# Side-chain replacements in a nanobody designed against Bcer98_3021

The most distinctive residue of this site was a glycine in a helix, whose lack of a side chain left the backbone open to approach. Acidic residues lay to one side of it, and a helix bearing tyrosines and basic residues to the other. The target was the UPF0178 protein Bcer98_3021 from Bacillus cytotoxicus, and the binder was a 125-residue nanobody.

Target sequence: MQNISKILVDADACPVKDEIVQIGTKFHVEILFVASYAHRSRKQQGNWIYVDSEQDEVDFYIYKHAKATDLVITQDMGLAGLLVKKGVYVLSPRGKFVTDEQMDTILYSRYVSAKLRRQGTYTKGPKSFSKQDRQSFLTSLEKILSNYKGIL

Starting nanobody: EVQLVESGGGVVQPGGSLRLSCAASGFTLGRYSMYWYRQAAGIERELIAYIYRNIGTSYVDSVKGRFTISRDNSENTMYLQMNSLRAEDTGLYYCARDAFGADGRSREPGPPEHWGQGTLVTVSS

Backbone model:
Amino acid sequence: MQNISKILVDADACPVKDEIVQIGTKFHVEILFVASYAHRSRKQQGNWIYVDSEQDEVDFYIYKHAKATDLVITQDMGLAGLLVKKGVYVLSPRGKFVTDEQMDTILYSRYVSAKLRRQGTYTKGPKSFSKQDRQSFLTSLEKILSNYKGIL
Amino acid sequence: EVQLVESGGGVVQPGGSLRLSCAASGFTLGRYSMYWYRQAAGIERELIAYIYRNIGTSYVDSVKGRFTISRDNSENTMYLQMNSLRAEDTGLYYCARDAFGADGRSREPGPPEHWGQGTLVTVSS
């Protein structure tokens, strides 16, 4: 049975880096954090790939190096849409597993939110990343890696 | 100040072709993800294709192989080449720009903030 080969992380704004290291270590899965040099941190865990800080360099690296048995962690649904078309597994930092079938629904939800904003005056800012989001992510990542097929 | 203007819609027979244009002003089109949506009568707007920055394109299955999204950065214009048109392709076609620019990879997903007024495509025999 196929296991997840490696985890690629869009790390520049990933709020769950510690959780990824924790779970990836538990399941002995290779983890690569991809970030620009502009976001280099003095305190870091795991394996880091630094790319130039020019536009799109992190996204290019992830798209180029992600293969069909890999898991990518990203908040960017445009990148997610490209990755799922390559057969790559995608998990958002809020714990949402992304499939090609779900991309229309995800983008439709973005459209409905815009309609409601017009009626309700506003709140188009992103929600704060909560403890519940963090727990949801942990649960989802552990489930994916436990199931080794990466779909459940 | 951000403006998107669609053009190129019209009436065409089944099997025909049309090329839609989305002229952008107030921003550099190539720095953003850009989208084509369509809306048939009685249906919510649906995504049909997008260009993700300078990285790649994606299409919904119903148009894959028939429609081609492209852009010309020197004209600051995006295009949708529509071939082998079918009656079910009839609708109002919108271009849209993502709310988040080149640095939006760290932002929460949000709806497109900027939309054109749409251009009508009618496929009828």
């Amino acid at each position: 049975m196929q296991n997840i080969s490696k985890i690629l992380v869009d790390a520049d704004a990933c709020p769950v880096k510690d959780e990824i290291v924790q779970i990836g270590t538990k399941f002995h899965v290779e983890i690569l954090f991809v970030a620009s040099y502009a976001h280099r941190s003095r305190k870091q865990q795991g394996n880091w790939i630094y790319v130039d800080s020019e536009q799109d360099e992190v996204d290019f690296y992830i798209y180029k190096h992600a293969k069909a048995t890999d898991l990518v962690i990203t908040q960017d649904m445009g990148l997610a849409g490209l990755l799922v078309k390559k057969g790559v597994y995608v998990l958002s930092p809020r714990g949402k597993f992304v499939t090609d079938e779900q991309m229309d629904t995800i983008l439709y939800s973005r459209y409905v939110s815009a309609k409601l904003r017009r009626q309700g005056t506003y709140t188009k800012g992103p929600k704060s990343f909560s403890k519940q989001d963090r727990q949801s992510f942990l649960t989802s990542l552990e489930k994916i890696l436990s199931n080794y097929k990466g779909i459940l | 100040e951000v403006q998107l203007v669609e053009s190129g819609g019209g009436v065409v027979q089944p099997g025909g072709s049309l090329r839609l244009s989305c002229a952008a002003s107030g921003f550099t089109l190539g720095r953003y993800s850009m989208y084509w949506y369509r809306q048939a009568a009685g249906i919510e707007r649906e995504l049909i294709a997008y260009i993700y920055r300078n990285i790649g394109t994606s299409y919904v299955d119903s148009v894959k192989g028939r429609f081609t999204i492209s852009r010309d950065n020197s004209e600051n214009t995006m295009y949708l080449q529509m071939n082998s048109l079918r009656a079910e392709d009839t609708g109002l076609y919108y271009c849209a720009r993502d709310a988040f620019g080149a640095d939006g990879r760290s932002r929460e997903p949000g709806p497109p903030e900027h939309w054109g007024q749409g251009t009508l495509v009618t496929v009828s025999s």

All structures and outcomes here reflect a computer's prediction of the interface, and none was measured at the bench. Numbering is sequential along each chain and follows no antibody scheme.

At the start, binder Y50, Y52 and I55 in CDR2 covered that glycine, G78, and nearby target residues, while binder R53 paired with target aspartates. The framework lay against target L107, Y108 and Y111, and CDR3 made scattered contacts. Each variant was built on, and compared with, the best design so far, called the template.

## S58N

With S58N in CDR2, predicted affinity rose sharply. The serine had only grazed target G81, L82 and K85, whereas the longer asparagine hydrogen-bonded to the G81 backbone. The backbone of neighbouring binder T57 also gained a hydrogen bond to target K85. The amide probably spanned a gap that the hydroxyl could not, and this variant became the template.

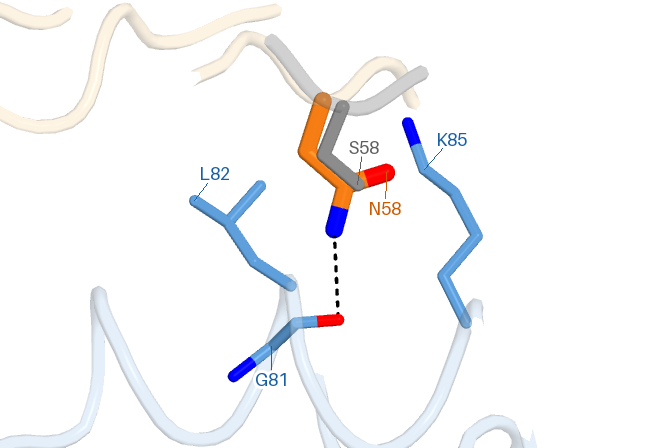
S58N, with the old side chain in gray, the new one in orange, and target G81, L82 and K85 in blue. Each close-up shows one of several predicted models, with close polar atoms joined by dashes; the text counts only contacts that most of the models share.

## R31Y and F100Y

Combining R31Y in CDR1 with F100Y in CDR3 lowered predicted affinity. Neither old residue had a consistent contact in the template. Binder Y31 lay against target Q55 and bonded to it through its own backbone, and binder Y100 met target P126. However, the bond from binder T57 to target K85 disappeared, which may have outweighed the additions. The pair was dropped.

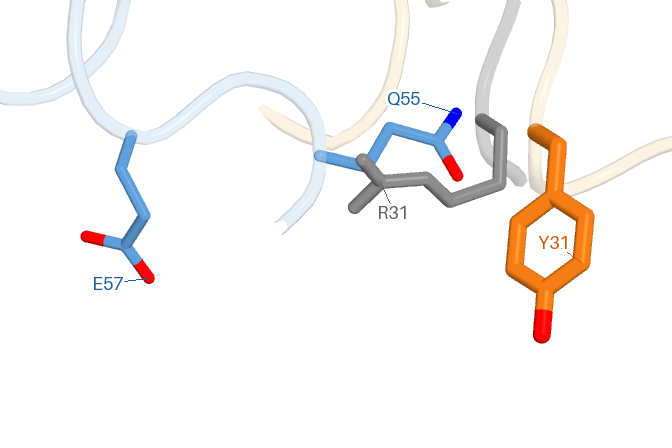
R31Y beside target Q55 and E57.

## P109F and P111N

The CDR3 replacements P109F and P111N were expected to enhance affinity slightly. Where proline had merely brushed target R110, binder F109 formed a backbone hydrogen bond to it and rested against target G78 and L107. Binder N111 kept the contact with target A114 and added a hydrogen bond to R118. Losses elsewhere, including the salt bridge from binder E108 to target R94, may have limited the benefit. Both replacements were carried forward.

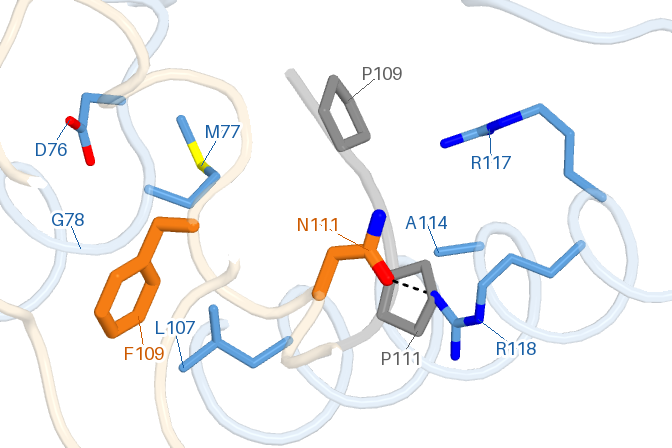
P109F and P111N near target G78, L107, A114 and R118, with the old binder overlaid on the new pose.

## F109S and N111W

Changing the same positions again, with F109S and N111W, left predicted affinity about level. Binder S109 touched target M77 and hydrogen-bonded to its backbone, while W111 traded target A114 and R118 for R117. The nanobody shifted, and its framework Y37 moved from target Y111 to S113. One set of contacts apparently substituted for another, and the template stayed as it was.

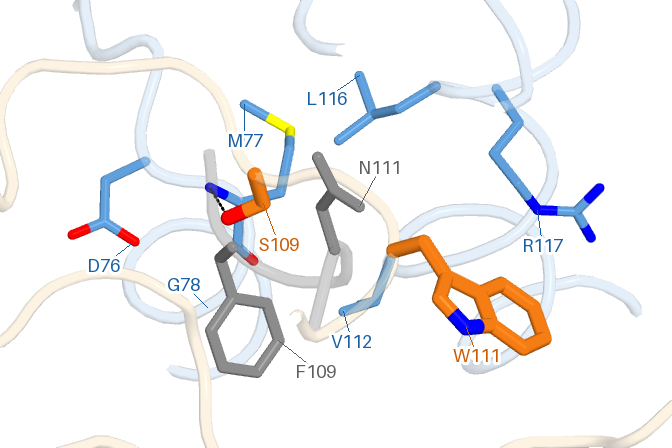
F109S and N111W near target M77, G78 and R117, with the old binder superimposed on the new pose.

## S106G and N111P

S106G together with N111P, both in CDR3, was predicted to destabilize the complex. Proline lay against target A114 and R117 but had no polar side chain to keep the bond to R118, and binder F109 came off target G78. The glycine only skimmed target Q75 and D76, where serine had made no lasting contact. The lost contacts offered a plausible cause, though the pairing left the blame unassigned. Neither replacement was kept.

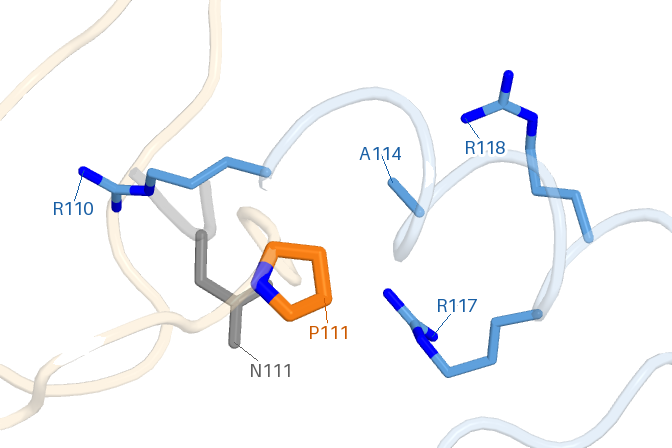
N111P with target R110, A114, R117 and R118.

## Y50M and A102Q

Predicted affinity fell steeply with Y50M in CDR2 and A102Q in CDR3. In the template, binder Y50 had covered target G78 and hydrogen-bonded to its backbone, and A102 had touched target Q55. The variant could not be placed reliably on the target, so its contacts were unknown, and it was discarded. Methionine lacks both the ring and the hydroxyl of tyrosine, making it a reasonable suspect, but the glutamine could also have contributed.

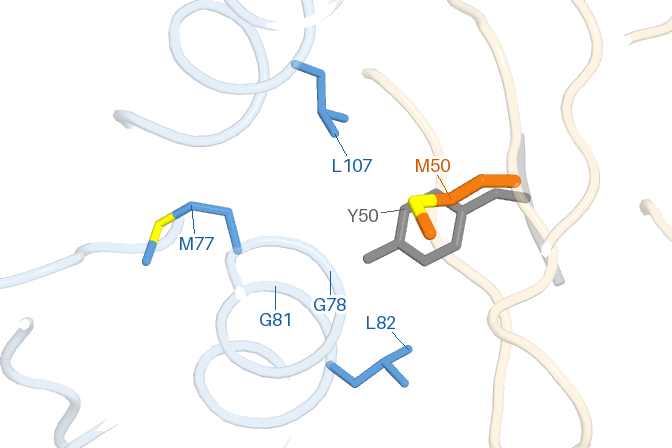
Y50M with target M77, G78, G81, L82 and L107.

## D103L and E108Y

The CDR3 pair D103L and E108Y made little difference to predicted affinity. Leucine lost the aspartate's faint contact with target Q55, and tyrosine stayed as marginal to target R110 as glutamate had been. Neither acid had been closely engaged in the template, which may explain why such different side chains were tolerated. The template was retained.

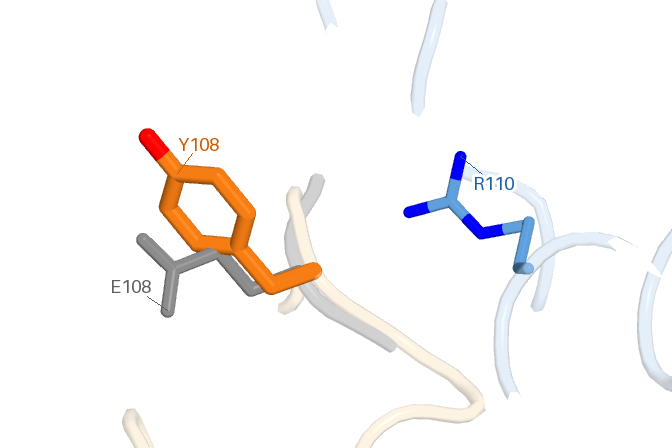
E108Y next to target R110.

## N54R and S106G

With N54R in CDR2 and S106G in CDR3, predicted affinity held roughly steady. The asparagine had hardly reached target D56, but arginine formed salt bridges with D56 and E57 and a hydrogen bond to the Q55 backbone. The glycine only grazed target D76. Positive charge looked well suited to this acidic patch, yet binder R53 lost its packing against target D56, and gains and costs may have cancelled. The pair was not adopted.

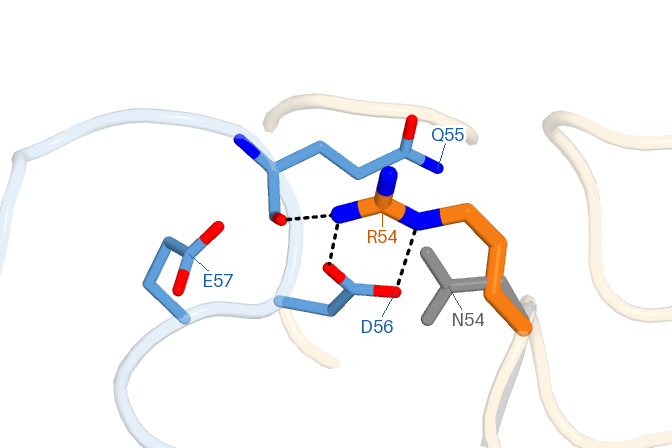
N54R beside target Q55, D56 and E57.

## Y52L and N111D

Y52L in CDR2 plus N111D in CDR3 was expected to leave affinity much the same. Leucine preserved the nonpolar contacts with target G78, L79 and L82 but gave up the tyrosine's hydrogen bonds to D59 and D76. Meanwhile, binder D111 formed salt bridges with target R117 and R118. A gain at one position could have masked a loss at the other, so the tyrosine was not shown to be dispensable. The template did not change.

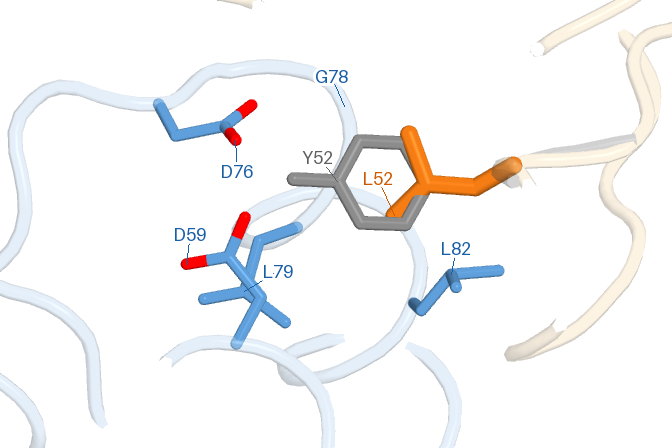
Y52L among target D59, D76, G78, L79 and L82.

## R107W

On its own, R107W in CDR3 had no clear effect on predicted affinity. Arginine had been at the fringe of target A13 and D76, whereas tryptophan leaned on target Q75 and made a backbone hydrogen bond to R110. Binder A102 lost touch with target Q55. The contacts did not explain why the closer fit brought nothing, and arginine stayed.

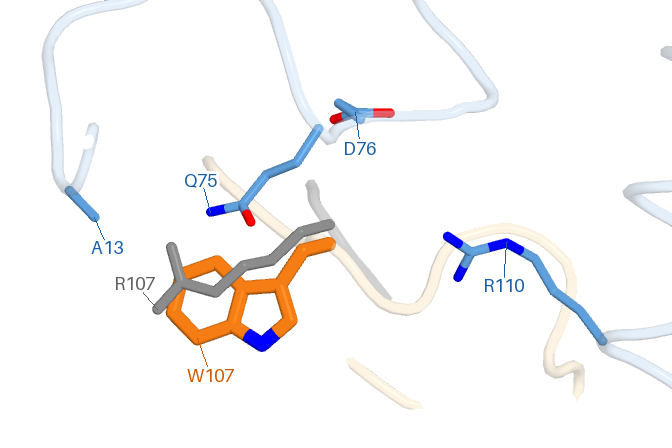
R107W with target A13, Q75, D76 and R110.

## A102L and S106G

Predicted affinity was essentially unchanged by A102L and S106G in CDR3. Leucine exchanged the alanine's contact with target Q55 for a glancing one with D56, and glycine scarcely reached target D76 and R110. The extra hydrophobic bulk seemed to find nothing to fill on this polar surface. Neither replacement went forward.

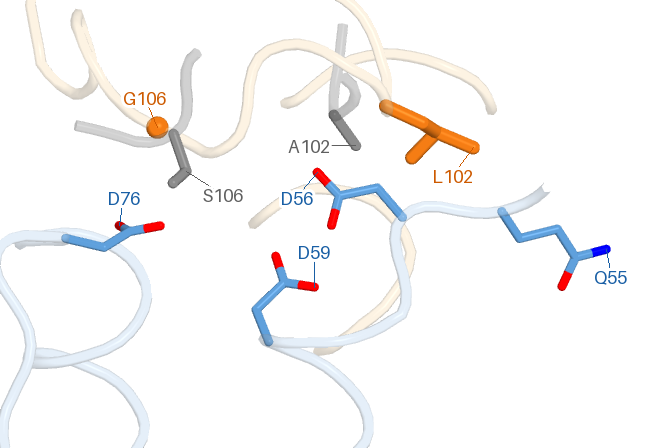
A102L and S106G near target Q55, D56, D59 and D76.

## A102P

A102P was predicted neither to stabilize nor to destabilize the complex appreciably. Proline loosened this CDR3 position's contact with target Q55. Binder R105 gained a salt bridge to target D12, while binder R53 lost one to target D59. The loop apparently accommodated a more rigid residue here without profit, and the template stood.

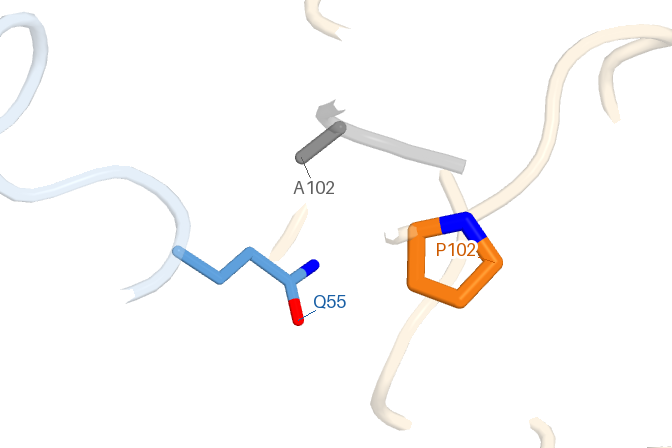
A102P beside target Q55, with the old binder overlaid on the new pose.

## N54R and E108D

Predicted affinity increased when N54R in CDR2 was paired with E108D in CDR3. Binder R54 hydrogen-bonded to the backbone of target Q55, this time without the salt bridges, and D108 remained only loosely near target R110. Framework R45 regained its contact with target Y111. The arginine's reach may have helped, but neither replacement was tested alone, so the credit belonged to the pair. Both entered the template.

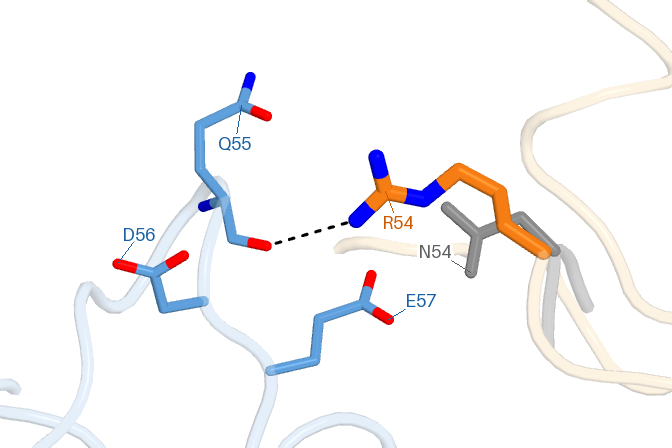
N54R with target Q55, D56 and E57.

## F109P

Restoring the CDR3 proline with F109P was expected to reduce affinity. Proline sat against target M77 and G78, but the contact with target L107 and the backbone hydrogen bond to R110 were gone. This single change supported phenylalanine over proline, and F109 was kept. Because serine had been tolerated alongside N111W in a shifted pose, the cost may have come from proline's constrained backbone as well as from the missing ring.

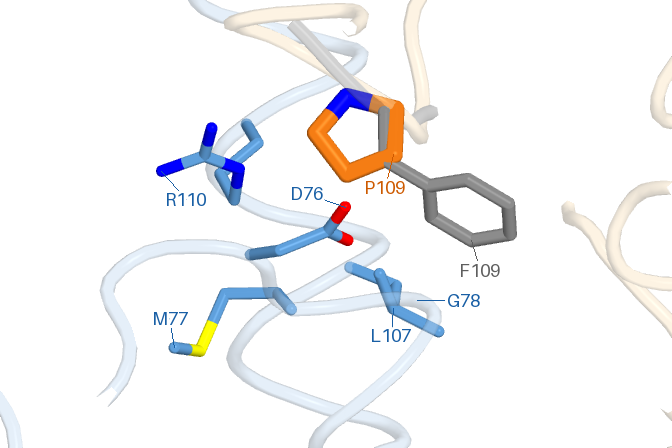
F109P among target M77, G78, L107 and R110.

## Y50N

Predicted affinity was far lower with Y50N alone. The CDR2 tyrosine had both covered target G78 and bonded to its backbone, while asparagine made no persistent contact. Framework E44 also lost its packing against target Y108 and K115, and R45 against target Y111. As the Y50M variant had hinted, this spot probably needed a flat ring and a far-reaching hydroxyl together. Y50 remained in the template.

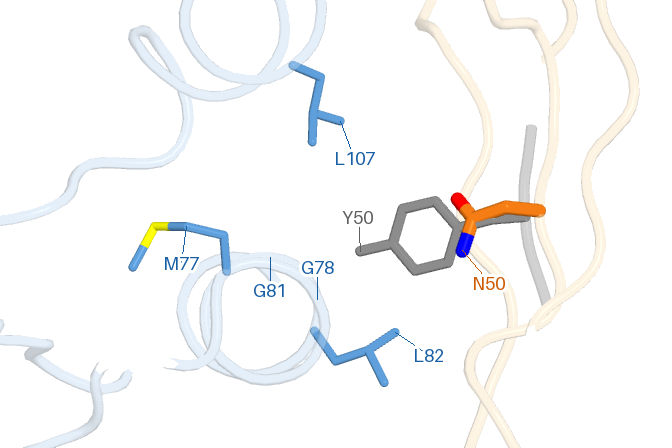
Y50N facing target M77, G78, G81, L82 and L107.

## S106G

Tested singly, S106G was predicted to destabilize the complex. Direct contacts explained little, since serine had only brushed target D76 and glycine only brushed R110. The nanobody shifted, however, and framework E44 and R45 lost packing against the target. Glycine may have loosened CDR3, although two earlier pairs containing it had been neutral, so any such cost seemed to depend on the surrounding sequence. Serine was retained.

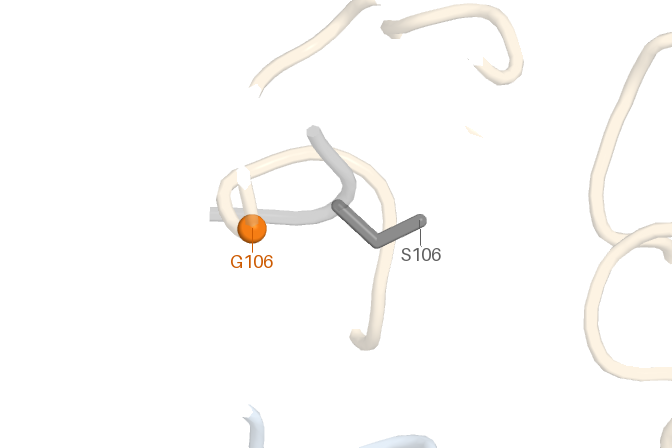
S106G with the old binder laid over the new pose and no target residue near enough to draw.

## F100A and A102G

Trimming two CDR3 side chains with F100A and A102G raised predicted affinity. Neither position had a consistent target contact before or after, but binder F109 gained one with target M77. The effect was presumably indirect, perhaps because a less crowded loop settled more easily, and it could not be assigned to either replacement. Both were carried forward.

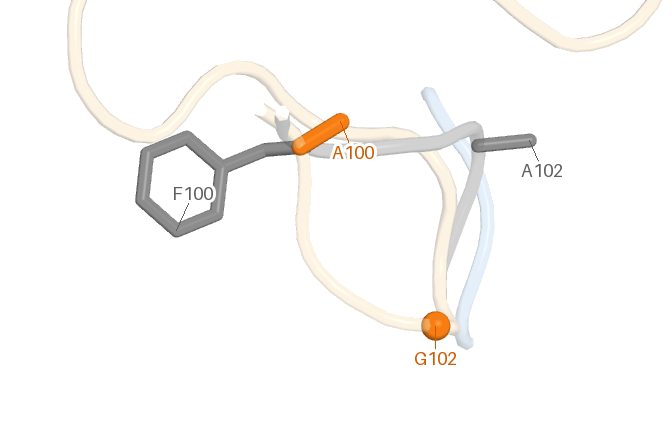
F100A and A102G with the old binder overlaid on the new pose and no target residue close enough to show.

## The resulting design

This last variant was the best overall. It carried N54R, S58N, F100A, A102G, E108D, P109F and P111N, its interface was modelled with confidence, and its predicted affinity was far higher than that of the starting nanobody.

Final nanobody: EVQLVESGGGVVQPGGSLRLSCAASGFTLGRYSMYWYRQAAGIERELIAYIYRRIGTNYVDSVKGRFTISRDNSENTMYLQMNSLRAEDTGLYYCARDAAGGDGRSRDFGNPEHWGQGTLVTVSS

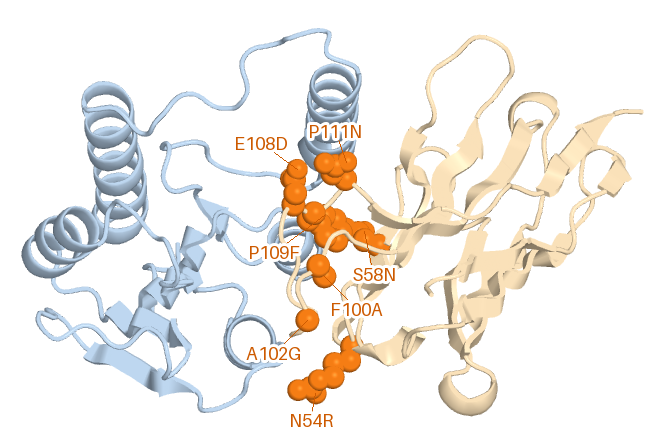
The whole final complex, with the target in pale blue, the binder in pale orange, and side chains that differ from the start as orange spheres.

## What the predictions favored

The clearest preferences were for CDR2 side chains that reached the target's helical backbone: tyrosine at binder position 50 for target G78, and asparagine at 58 for target G81. Around them, binder Y52 and I55 covered the nonpolar surface near target L82, while binder R53, R54 and R105 met the target's acidic residues. Framework Y37, E44, R45 and W115 gathered around target Y111, though none of these four was varied.

In CDR3, the predictions favored phenylalanine over proline at 109, against target M77, G78 and L107. Asparagine at 111, aspartate at 108 and small residues at 100 and 102 were supported only in pairs, as was arginine at 54 in CDR2.

The predictions argued most strongly against replacing binder Y50, and also against proline at 109 and glycine at 106 as lone changes. They gave no reward to the variants that added bulk at binder positions 31, 100, 102 or 107, even when new contacts appeared.